An antibody Fv against a Rap1a domain protein

Our target is a Rap1a immunity protein domain-containing protein from Sphingomonadales: MRFVFIGSVLLATTAPAAAAPGDMDVQTFLAKAEKLEKKGALALLSSDLKVLKREAEGAAKTYRTRIVADQEAGRQPHSCPPKGKQAMTSDELLGHLRSYPAAKRPSVSMKTAFADLMQKRFPCS

Our starting binder is this antibody Fv: VH: QITLKESGPTLVKPTQTLTLTCTVSGFSLTEDQVNWIRQPPGKALEWLGMISYNGEKIYNAAFMSRLTITKDNSKNQVVLTMNNMDPVDTATYYCARLKQVRLFKFKMYWGQGTLVTVSS VL: DIQMTQSPSSLSASVGDRVTITCKASQDVSTFFAWYQQKPGKAPKLLIYDATTRDTGVPDRFSGSGYGTDFTFTISSLQPEDIATYFCQQFFSAPMTFGQGTKLEIK

Here is the predicted structure of the unmutated complex.
Amino acid sequence: MRFVFIGSVLLATTAPAAAAPGDMDVQTFLAKAEKLEKKGALALLSSDLKVLKREAEGAAKTYRTRIVADQEAGRQPHSCPPKGKQAMTSDELLGHLRSYPAAKRPSVSMKTAFADLMQKRFPCS
Amino acid sequence: QITLKESGPTLVKPTQTLTLTCTVSGFSLTEDQVNWIRQPPGKALEWLGMISYNGEKIYNAAFMSRLTITKDNSKNQVVLTMNNMDPVDTATYYCARLKQVRLFKFKMYWGQGTLVTVSS
Amino acid sequence: DIQMTQSPSSLSASVGDRVTITCKASQDVSTFFAWYQQKPGKAPKLLIYDATTRDTGVPDRFSGSGYGTDFTFTISSLQPEDIATYFCQQFFSAPMTFGQGTKLEIK
């Protein structure tokens, strides 16, 4: 790579960690979800539908990996879900996201929100 | 109660233009999408195209040169026009509503269908 | 276009049997996927949407599973009224496409 005298920072060379599924903040997720709900069937034409689905699935996968790692290390897991995959409705997820105060939503990631929801649904005794 | 009902001619001669009307009730054409889908006898369903609440249209490329979909929101009607009919276009024609029932979840609601025969 | 390939194309089974039908999409369709039952002279009846969710009023013996490209439809205990053709559908991208169907008969 050649050094550049005027362009010391290459802002377009890397994407921030926001490229990882589940890193989207709750405020952004809800804003996009509400627009898609208003679109009805036109939502299938929107790339945002696929992005939001990937975000929710990424948050869930990250959490499952965390639970498995804690179990394999002999640590008490963050929550105690039943064995197997749990179904979660979009209504449950959206209701939980909306329960955050509006001022906090920009600082809560989908990964954090999903973990909070799992602890609320499946506390350990 | 949601209903869709297809109406129009049941017999069309080759080269003629087919016009079918879908009359809907239980939902508004200003809110939801209507699709046209056909099924040749003994064959798979084929999606022809759709018109959405805002009038946006998408046609299957295989049919788009012959196909027009329009609607009249006040009459609750969606109209399929297909030019230059051929015996291979003999099929049952359905109109169907696609609704987002929840974020990420979509359901299709079907009309009863109408058989259109294309023969001399 | 996304092609939907069902297997088998026809199937004969006895009342009480477990029946399994598969559908493969040529591209990832996530869960934008449905299963239908169709009887002669009738419109398709939705059984399963969002790949795994039973529609209202659909008996518990009908189930769907899968994600992406590989989908499975199961009847846990076949009943006489289940004689029909079963279709899969994707609506991930236009054109929406359908499987060729599986004709199910009772022995």
């Amino acid at each position: 790579m050649r050094f550049v005298f005027i362009g010391s920072v290459l802002l377009a060379t890397t994407a921030p960690a926001a490229a990882a599924p589940g890193d989207m903040d709750v405020q952004t997720f809800l804003a996009k979800a509400e627009k898609l709900e208003k679109k009805g069937a036109l939502a299938l034409l929107s790339s945002d539908l696929k992005v939001l689905k990937r975000e929710a699935e990424g948050a869930a996968k990250t959490y499952r990996t965390r639970i498995v790692a804690d179990q394999e290390a002999g640590r008490q897991p963050h929550s105690c879900p039943p064995k197997g995959k749990q179904a979660m409705t979009s209504d449950e997820l959206l209701g939980h996201l909306r329960s955050y105060p509006a001022a906090k939503r920009p600082s809560v990631s989908m990964k954090t929100a999903f973990a909070d929801l799992m602890q609320k649904r499946f506390p350990c005794s | 109660q949601i209903t869709l009902k297809e109406s129009g001619p049941t017999l069309v001669k080759p080269t003629q233009t087919l016009t079918l009307t879908c009359t809907v009730s239980g939902f508004s054409l200003t809110e939801d999408q209507v699709n046209w889908i056909r099924q040749p006898p003994g064959k798979a369903l084929e999606w022809l195209g759709m018109i959405s609440y805002n009038g946006e249209k998408i046609y299957n490329a295989a049919f788009m040169s012959r196909l027009t979909i329009t609607k009249d929101n006040s009459k609750n009607q969606v109209v399929l026009t297909m030019n230059n009919m051929d015996p291979v276009d003999t099929a049952t024609y359905y109109c169907a509503r696609l609704k987002q029932v929840r974020l990420f979840k979509f359901k299709m609601y079907w009309g009863q269908g109408t058989l259109v025969t294309v023969s001399s | 276009d996304i092609q939907m390939t069902q297997s088998p194309s026809s199937l004969s089974a006895s009342v009480g049997d477990r029946v399994t039908i598969t559908c493969k999409a040529s591209q990832d369709v996530s869960t934008f996927f449905a299963w239908y039952q169709q009887k002669p002279g009738k419109a398709p009846k939705l059984l399963i949407y969002d790949a795994t969710t039973r529609d209202t009023g659909v008996p518990d013996r009908f189930s769907g599973s899968g994600y992406g490209t590989d989908f499975t439809f199961t009847i846990s205990s076949l009943q006489p009224e289940d004689i029909a053709t079963y279709f899969c559908q994707q609506f991930f991208s236009a054109p929406m496409t359908f499987g060729q169907g599986t004709k199910l008969e009772i022995k």

Every complex we discuss is a computed model, and every binding outcome is a prediction rather than a measurement. Binder residues are called heavy or light, and are numbered sequentially along each chain.

The site is mostly helical. Target A41, L42, L44, L45 and L49 form a hydrophobic surface, bordered by the charged K50, K53 and E57. From CDR-H3, heavy L103 rests against target A33, L36 and L94, and heavy F104 against target L49, L52 and K53. CDR-H2 covers target L42 and L45, while the light chain spans target L44 and the charged border. We compare each mutant with the reference, the best design so far, which at first is the starting Fv.

We begin with heavy N54->V / light T31->E / light F91->L. This mutant's affinity is estimated to be close to that of the reference, so we keep the starting design. Heavy V54 sits more fully on target L42, but light L91 only grazes target L44. Light E31 gives up the threonine's hydrogen bond to target K53 for the backbone of target M1 and R2, and heavy L103 loses its hydrogen bond to target S90. Gains and losses may cancel.

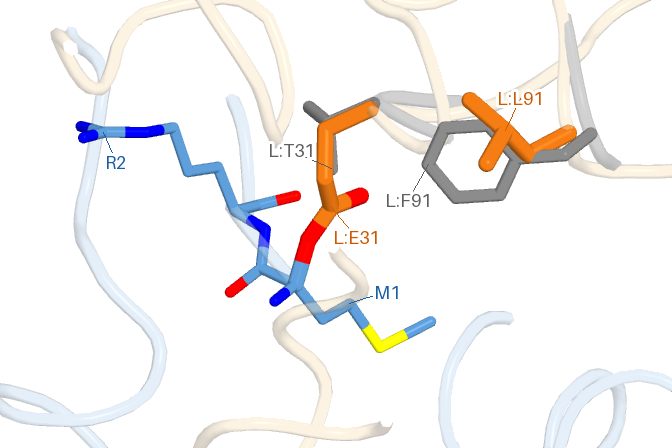
Light T31->E / F91->L near target M1 and R2, with the old binder laid onto the new pose, old side chains in gray, new ones in orange and target residues in blue. Only one of the repeated predictions is pictured each time, with dashes for its possible hydrogen bonds; a bond that most other predictions lack is treated as absent in the text.

Next comes heavy Q100->T / heavy L103->S / light F92->N: predicted binding is down against the reference. The mutant cannot be placed reliably, so we have only the old contacts to go on. Heavy Q100 hydrogen-bonds to the backbone of target L36 and G40, heavy L103 occupies a hydrophobic patch, and light F92 leans on target K50. Smaller polar side chains could weaken any of these.

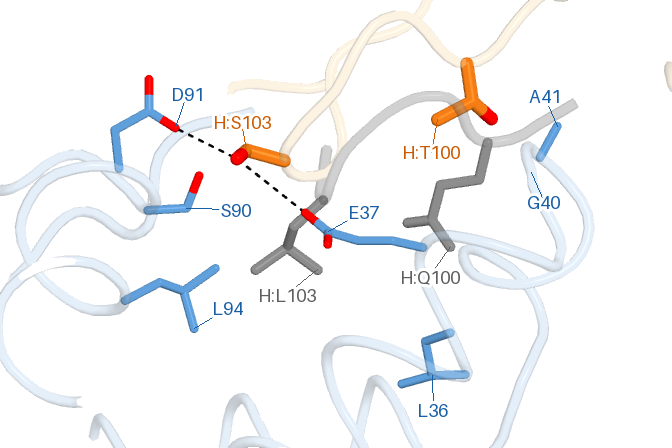
Heavy L103->S / Q100->T with target L36, E37, G40, A41, S90, D91 and L94.

Binding after heavy F104->Y is predicted to be far weaker, and no dependable bound arrangement emerges. The phenylalanine lies against target L49, L52 and K53. Tyrosine adds only a hydroxyl, so the likely problem is fitting an extra polar group into a snug, oily space.

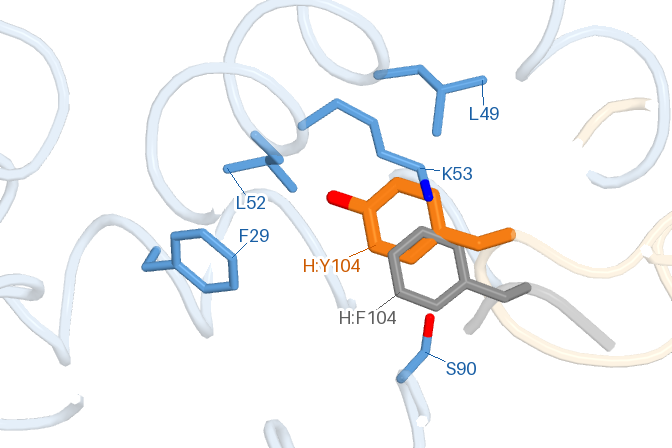
Heavy F104->Y with target F29, L49, L52, K53 and S90.

The light F92->H mutant's affinity is estimated to be far higher than that of the reference, and we carry this swap forward. Both rings rest on target K50, so the contacts do not explain the gain. Perhaps a smaller, polar ring is a better neighbor for a lysine.

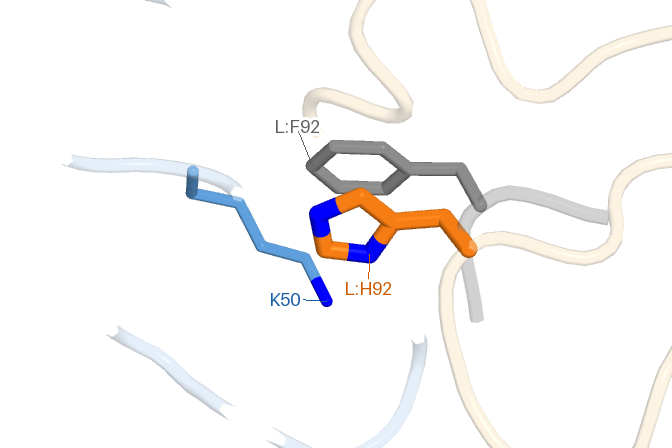
Light F92->H beside target K50.

Now take light F91->L alone: computed binding is up, and this becomes the reference. Leucine makes less contact with target L44 than phenylalanine does, but heavy F106 picks up target A43. The smaller side chain may let the neighboring loop settle. Notice that this swap also appears in our first mutant, where its companions or the different background may mask its effect.

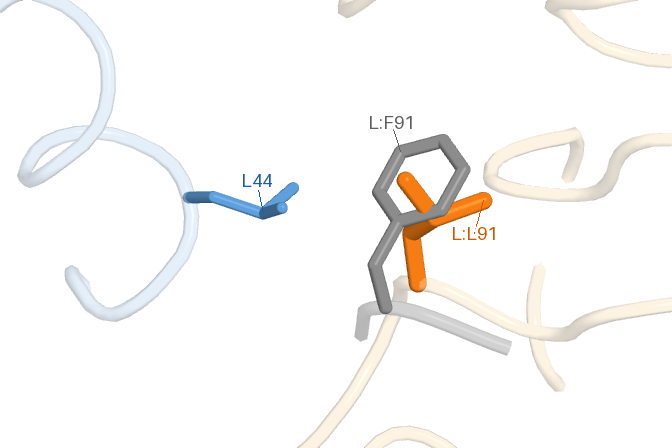
Light F91->L beside target L44.

Binding after light F32->I is expected to be far weaker, and the mutant's position on the target is uncertain. In the reference, this ring touches target L44, L49, K50 and K53, linking the hydrophobic surface to its charged border. Isoleucine is hydrophobic too, but probably lacks the breadth to cover that span.

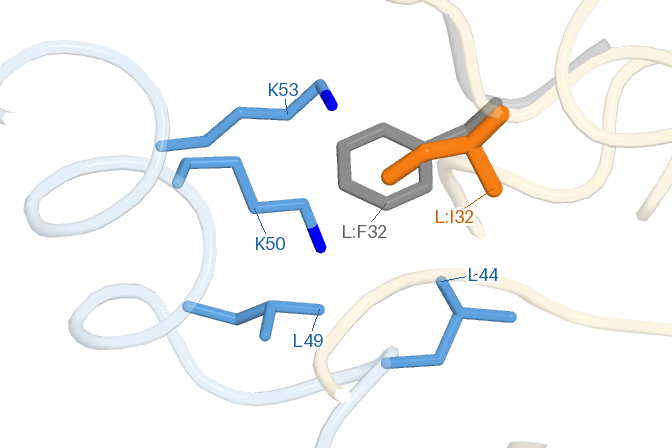
Light F32->I, laid onto the earlier design's pose, with target L44, L49, K50 and K53.

For heavy Q33->A / heavy R102->E / light M96->F, affinity is estimated to be higher than that of the reference, and all three swaps go forward. Heavy A33 keeps little of the glutamine's contact with target A41. Heavy 102 trades a salt bridge with target D91 for contact with target T89 and a hydrogen bond to the backbone of target S90. Light F96 presses on target L44, which the methionine only brushes. Elsewhere, heavy E56, heavy L103 and light L91 gain contact with target L42, L36 and L44, respectively. Closer packing may be the reason, but we cannot credit any single swap.

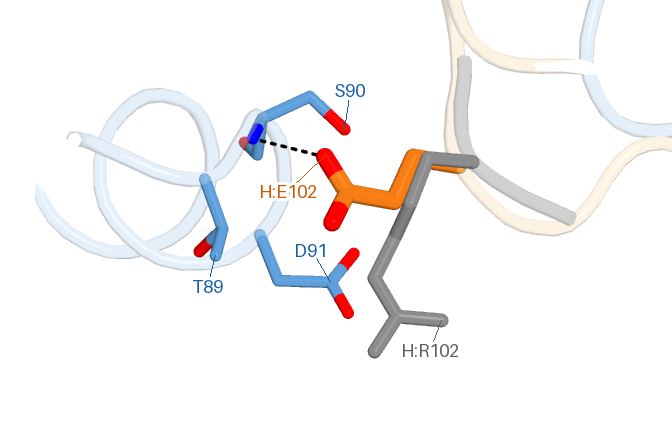
Heavy R102->E with target T89, S90 and D91.

With heavy M50->V / E56->K / Q100->E, modeled binding is sharply down against the reference. Heavy V50 loses the methionine's contact with target A41. Heavy 56 moves from target L42 to the backbone of target K38, and heavy 100 switches its hydrogen bond from the backbone of target G40 to target S90. The whole binder shifts, and heavy Y53, E102 and L103 give up contacts. The new interactions apparently fail to pay for that rearrangement.

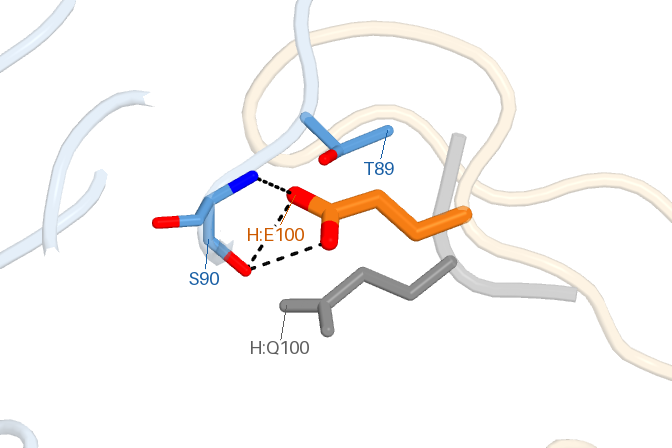
Heavy Q100->E with target T89 and S90, the old binder laid onto the new pose.

Binding after heavy G55->D is predicted to be about the same, and the reference stands. Neither residue makes lasting contact with the target, so the added charge presumably has little to act on.

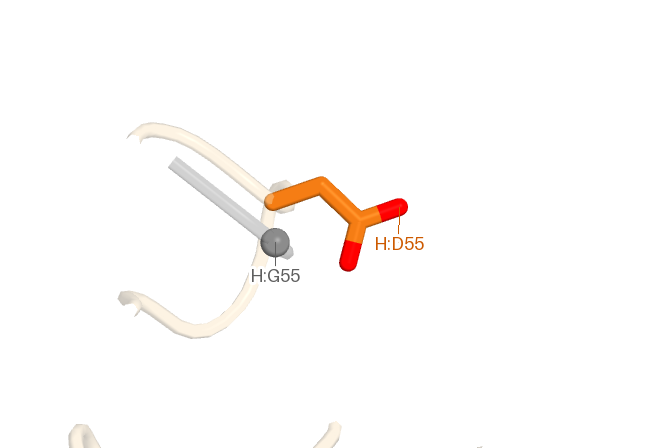
Heavy G55->D, with no target residue close enough to draw.

The light T52->L mutant's affinity is estimated to be close to that of the reference. Threonine and leucine both just skim target K85, so the extra hydrophobic bulk seems to find nothing to cover. We keep threonine.

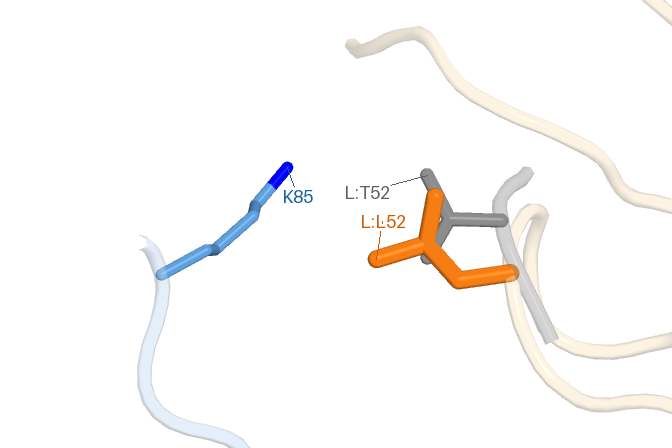
Light T52->L near target K85.

On to heavy E56->F: computed binding is flat against the reference. Glutamate and phenylalanine each lie against target L42. An aromatic ring looks like the natural partner for a leucine, but the glutamate's carbon stem may already supply what this spot can use, and glutamate stays.

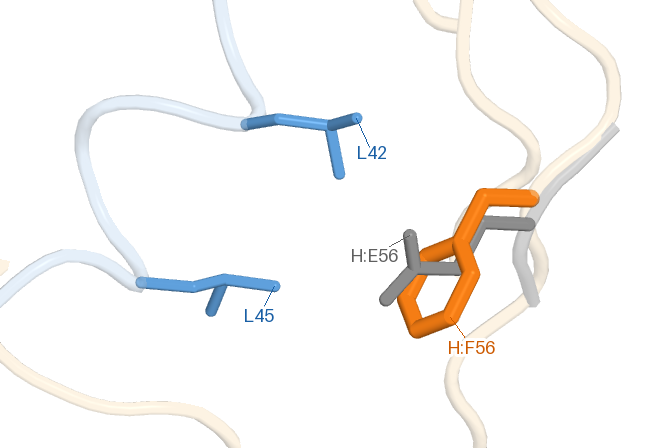
Heavy E56->F with target L42 and L45.

Binding after light L91->F, which restores the starting residue, is expected to be about the same. Either side chain contacts target L44, but with phenylalanine here, light F96 loses its own contact with that leucine. The two positions seem to share one surface, which may be why leucine's earlier advantage does not show in this background. Light L91 remains.

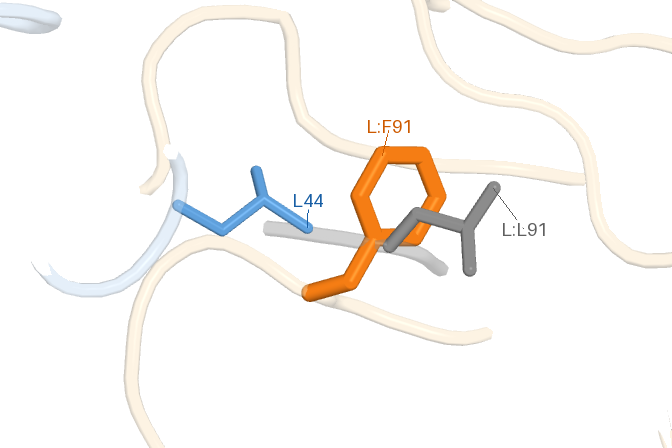
Light L91->F beside target L44.

For light F96->W, affinity is estimated to be near that of the reference. Both rings sit on target L44, and the larger one finds no new partner, so we stay with phenylalanine.

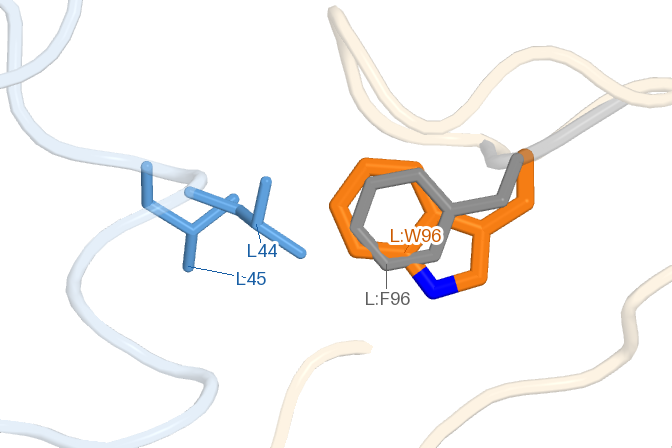
Light F96->W with target L44 and L45.

Then light H92->E: predicted binding is level with the reference. Glutamate keeps the packing on target K50 and the hydrogen bond from its own backbone to that lysine, and adds a salt bridge with it. The cost of drawing both charges away from water may offset their attraction. Histidine stays.

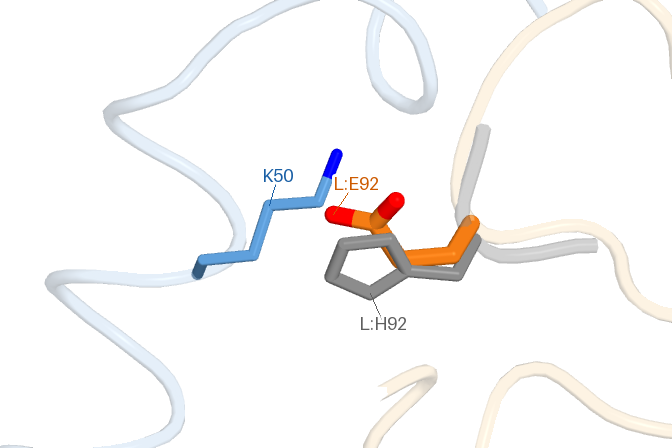
Light H92->E beside target K50.

Binding after heavy Y53->F / heavy L98->I / light S30->E is computed to be weaker. Heavy F53 keeps the tyrosine's contacts with target K39 and L42. Heavy I98 holds target L44 but loses target A41, and light L91 comes off target L44. Light 30 leaves target K53 for K50 and forms a salt bridge with target R54, but its new negative charge sits close to target E57. Lost packing, repulsion or both could be responsible.

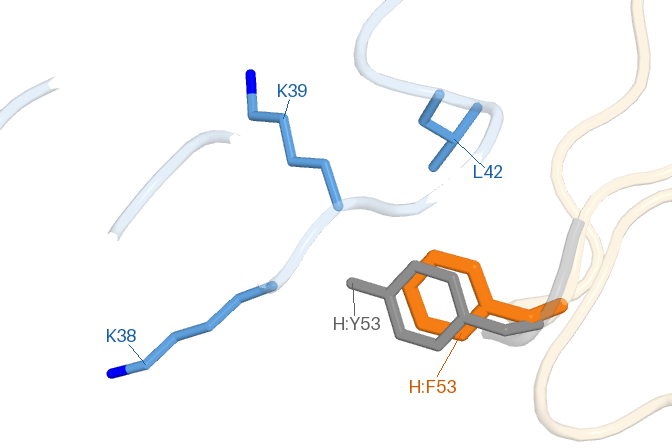
Heavy Y53->F with target K38, K39 and L42.

We return to heavy F104->Y, now on the current reference, and affinity is estimated to be lower. This time we can inspect the contacts: tyrosine keeps target L49 and K53, but loses target L52 and touches target S90. That suggests the hydroxyl draws the ring out of its hydrophobic seat.

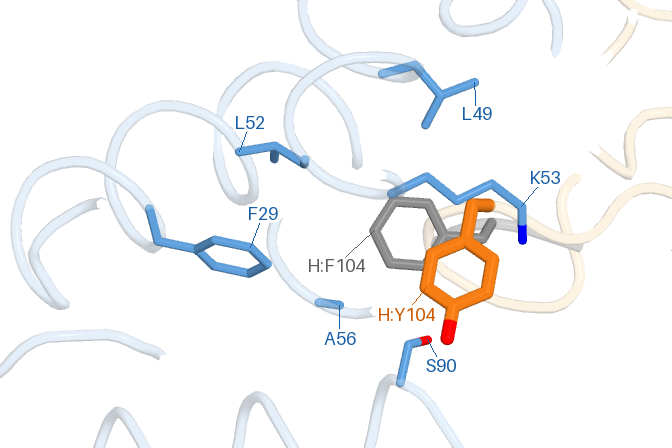
Heavy F104->Y with target F29, L49, L52, K53, A56 and S90.

Consider light F32->N: modeled binding is down against the reference. Asparagine retains target L44 but loses the ring's contacts with target L49, K50 and K53, and light H92 loses its backbone hydrogen bond to target K50. A new contact between light F96 and target L45 apparently does not compensate. With both a hydrophobic and a polar replacement falling short, the ring's size and shape are probably what count.

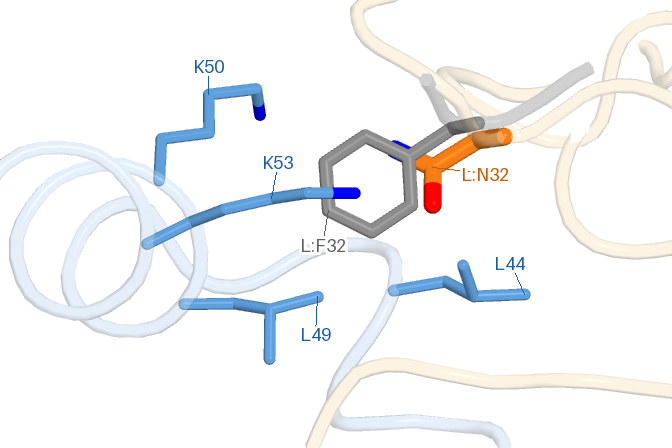
Light F32->N with target L44, L49, K50 and K53.

The best design overall carries heavy Q33->A / R102->E and light F91->L / F92->H / M96->F. It is predicted to bind far better than the start, and its interface is modeled with confidence.

Here is its sequence: VH: QITLKESGPTLVKPTQTLTLTCTVSGFSLTEDAVNWIRQPPGKALEWLGMISYNGEKIYNAAFMSRLTITKDNSKNQVVLTMNNMDPVDTATYYCARLKQVELFKFKMYWGQGTLVTVSS VL: DIQMTQSPSSLSASVGDRVTITCKASQDVSTFFAWYQQKPGKAPKLLIYDATTRDTGVPDRFSGSGYGTDFTFTISSLQPEDIATYFCQQLHSAPFTFGQGTKLEIK

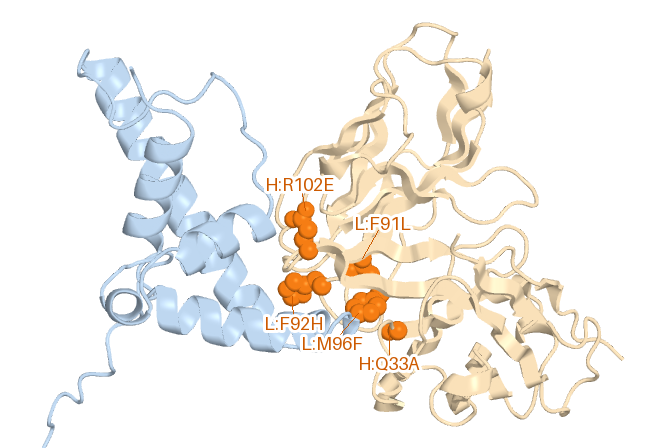
The whole final complex, with the target in pale blue, the binder in pale orange and the side chains that differ from the start as orange spheres.

So what does this target want? The predictions favor closely fitted hydrophobic side chains on its helical surface, most clearly phenylalanine at heavy 104, against target L49 and L52, and at light 32, reaching from target L44 to K53. Heavy L98, L103 and F106 complete that core in the models, though none is tested alone. Around target L44, leucine or phenylalanine serves at light 91 once light 96 is phenylalanine, and light 96 also accepts tryptophan.

At the border, the predictions favor polar side chains: histidine or glutamate at light 92 beside target K50 and, on the less direct evidence of combined swaps, heavy Q100 and E102 hydrogen-bonding to the target backbone. They offer little reward for extra bulk or charge at heavy 55, heavy 56 or light 52. They argue against a hydroxyl on heavy 104 or a smaller side chain at light 32 and, more tentatively, against trimming heavy M50 or L103, replacing heavy Q100, or placing a negative charge next to target E57.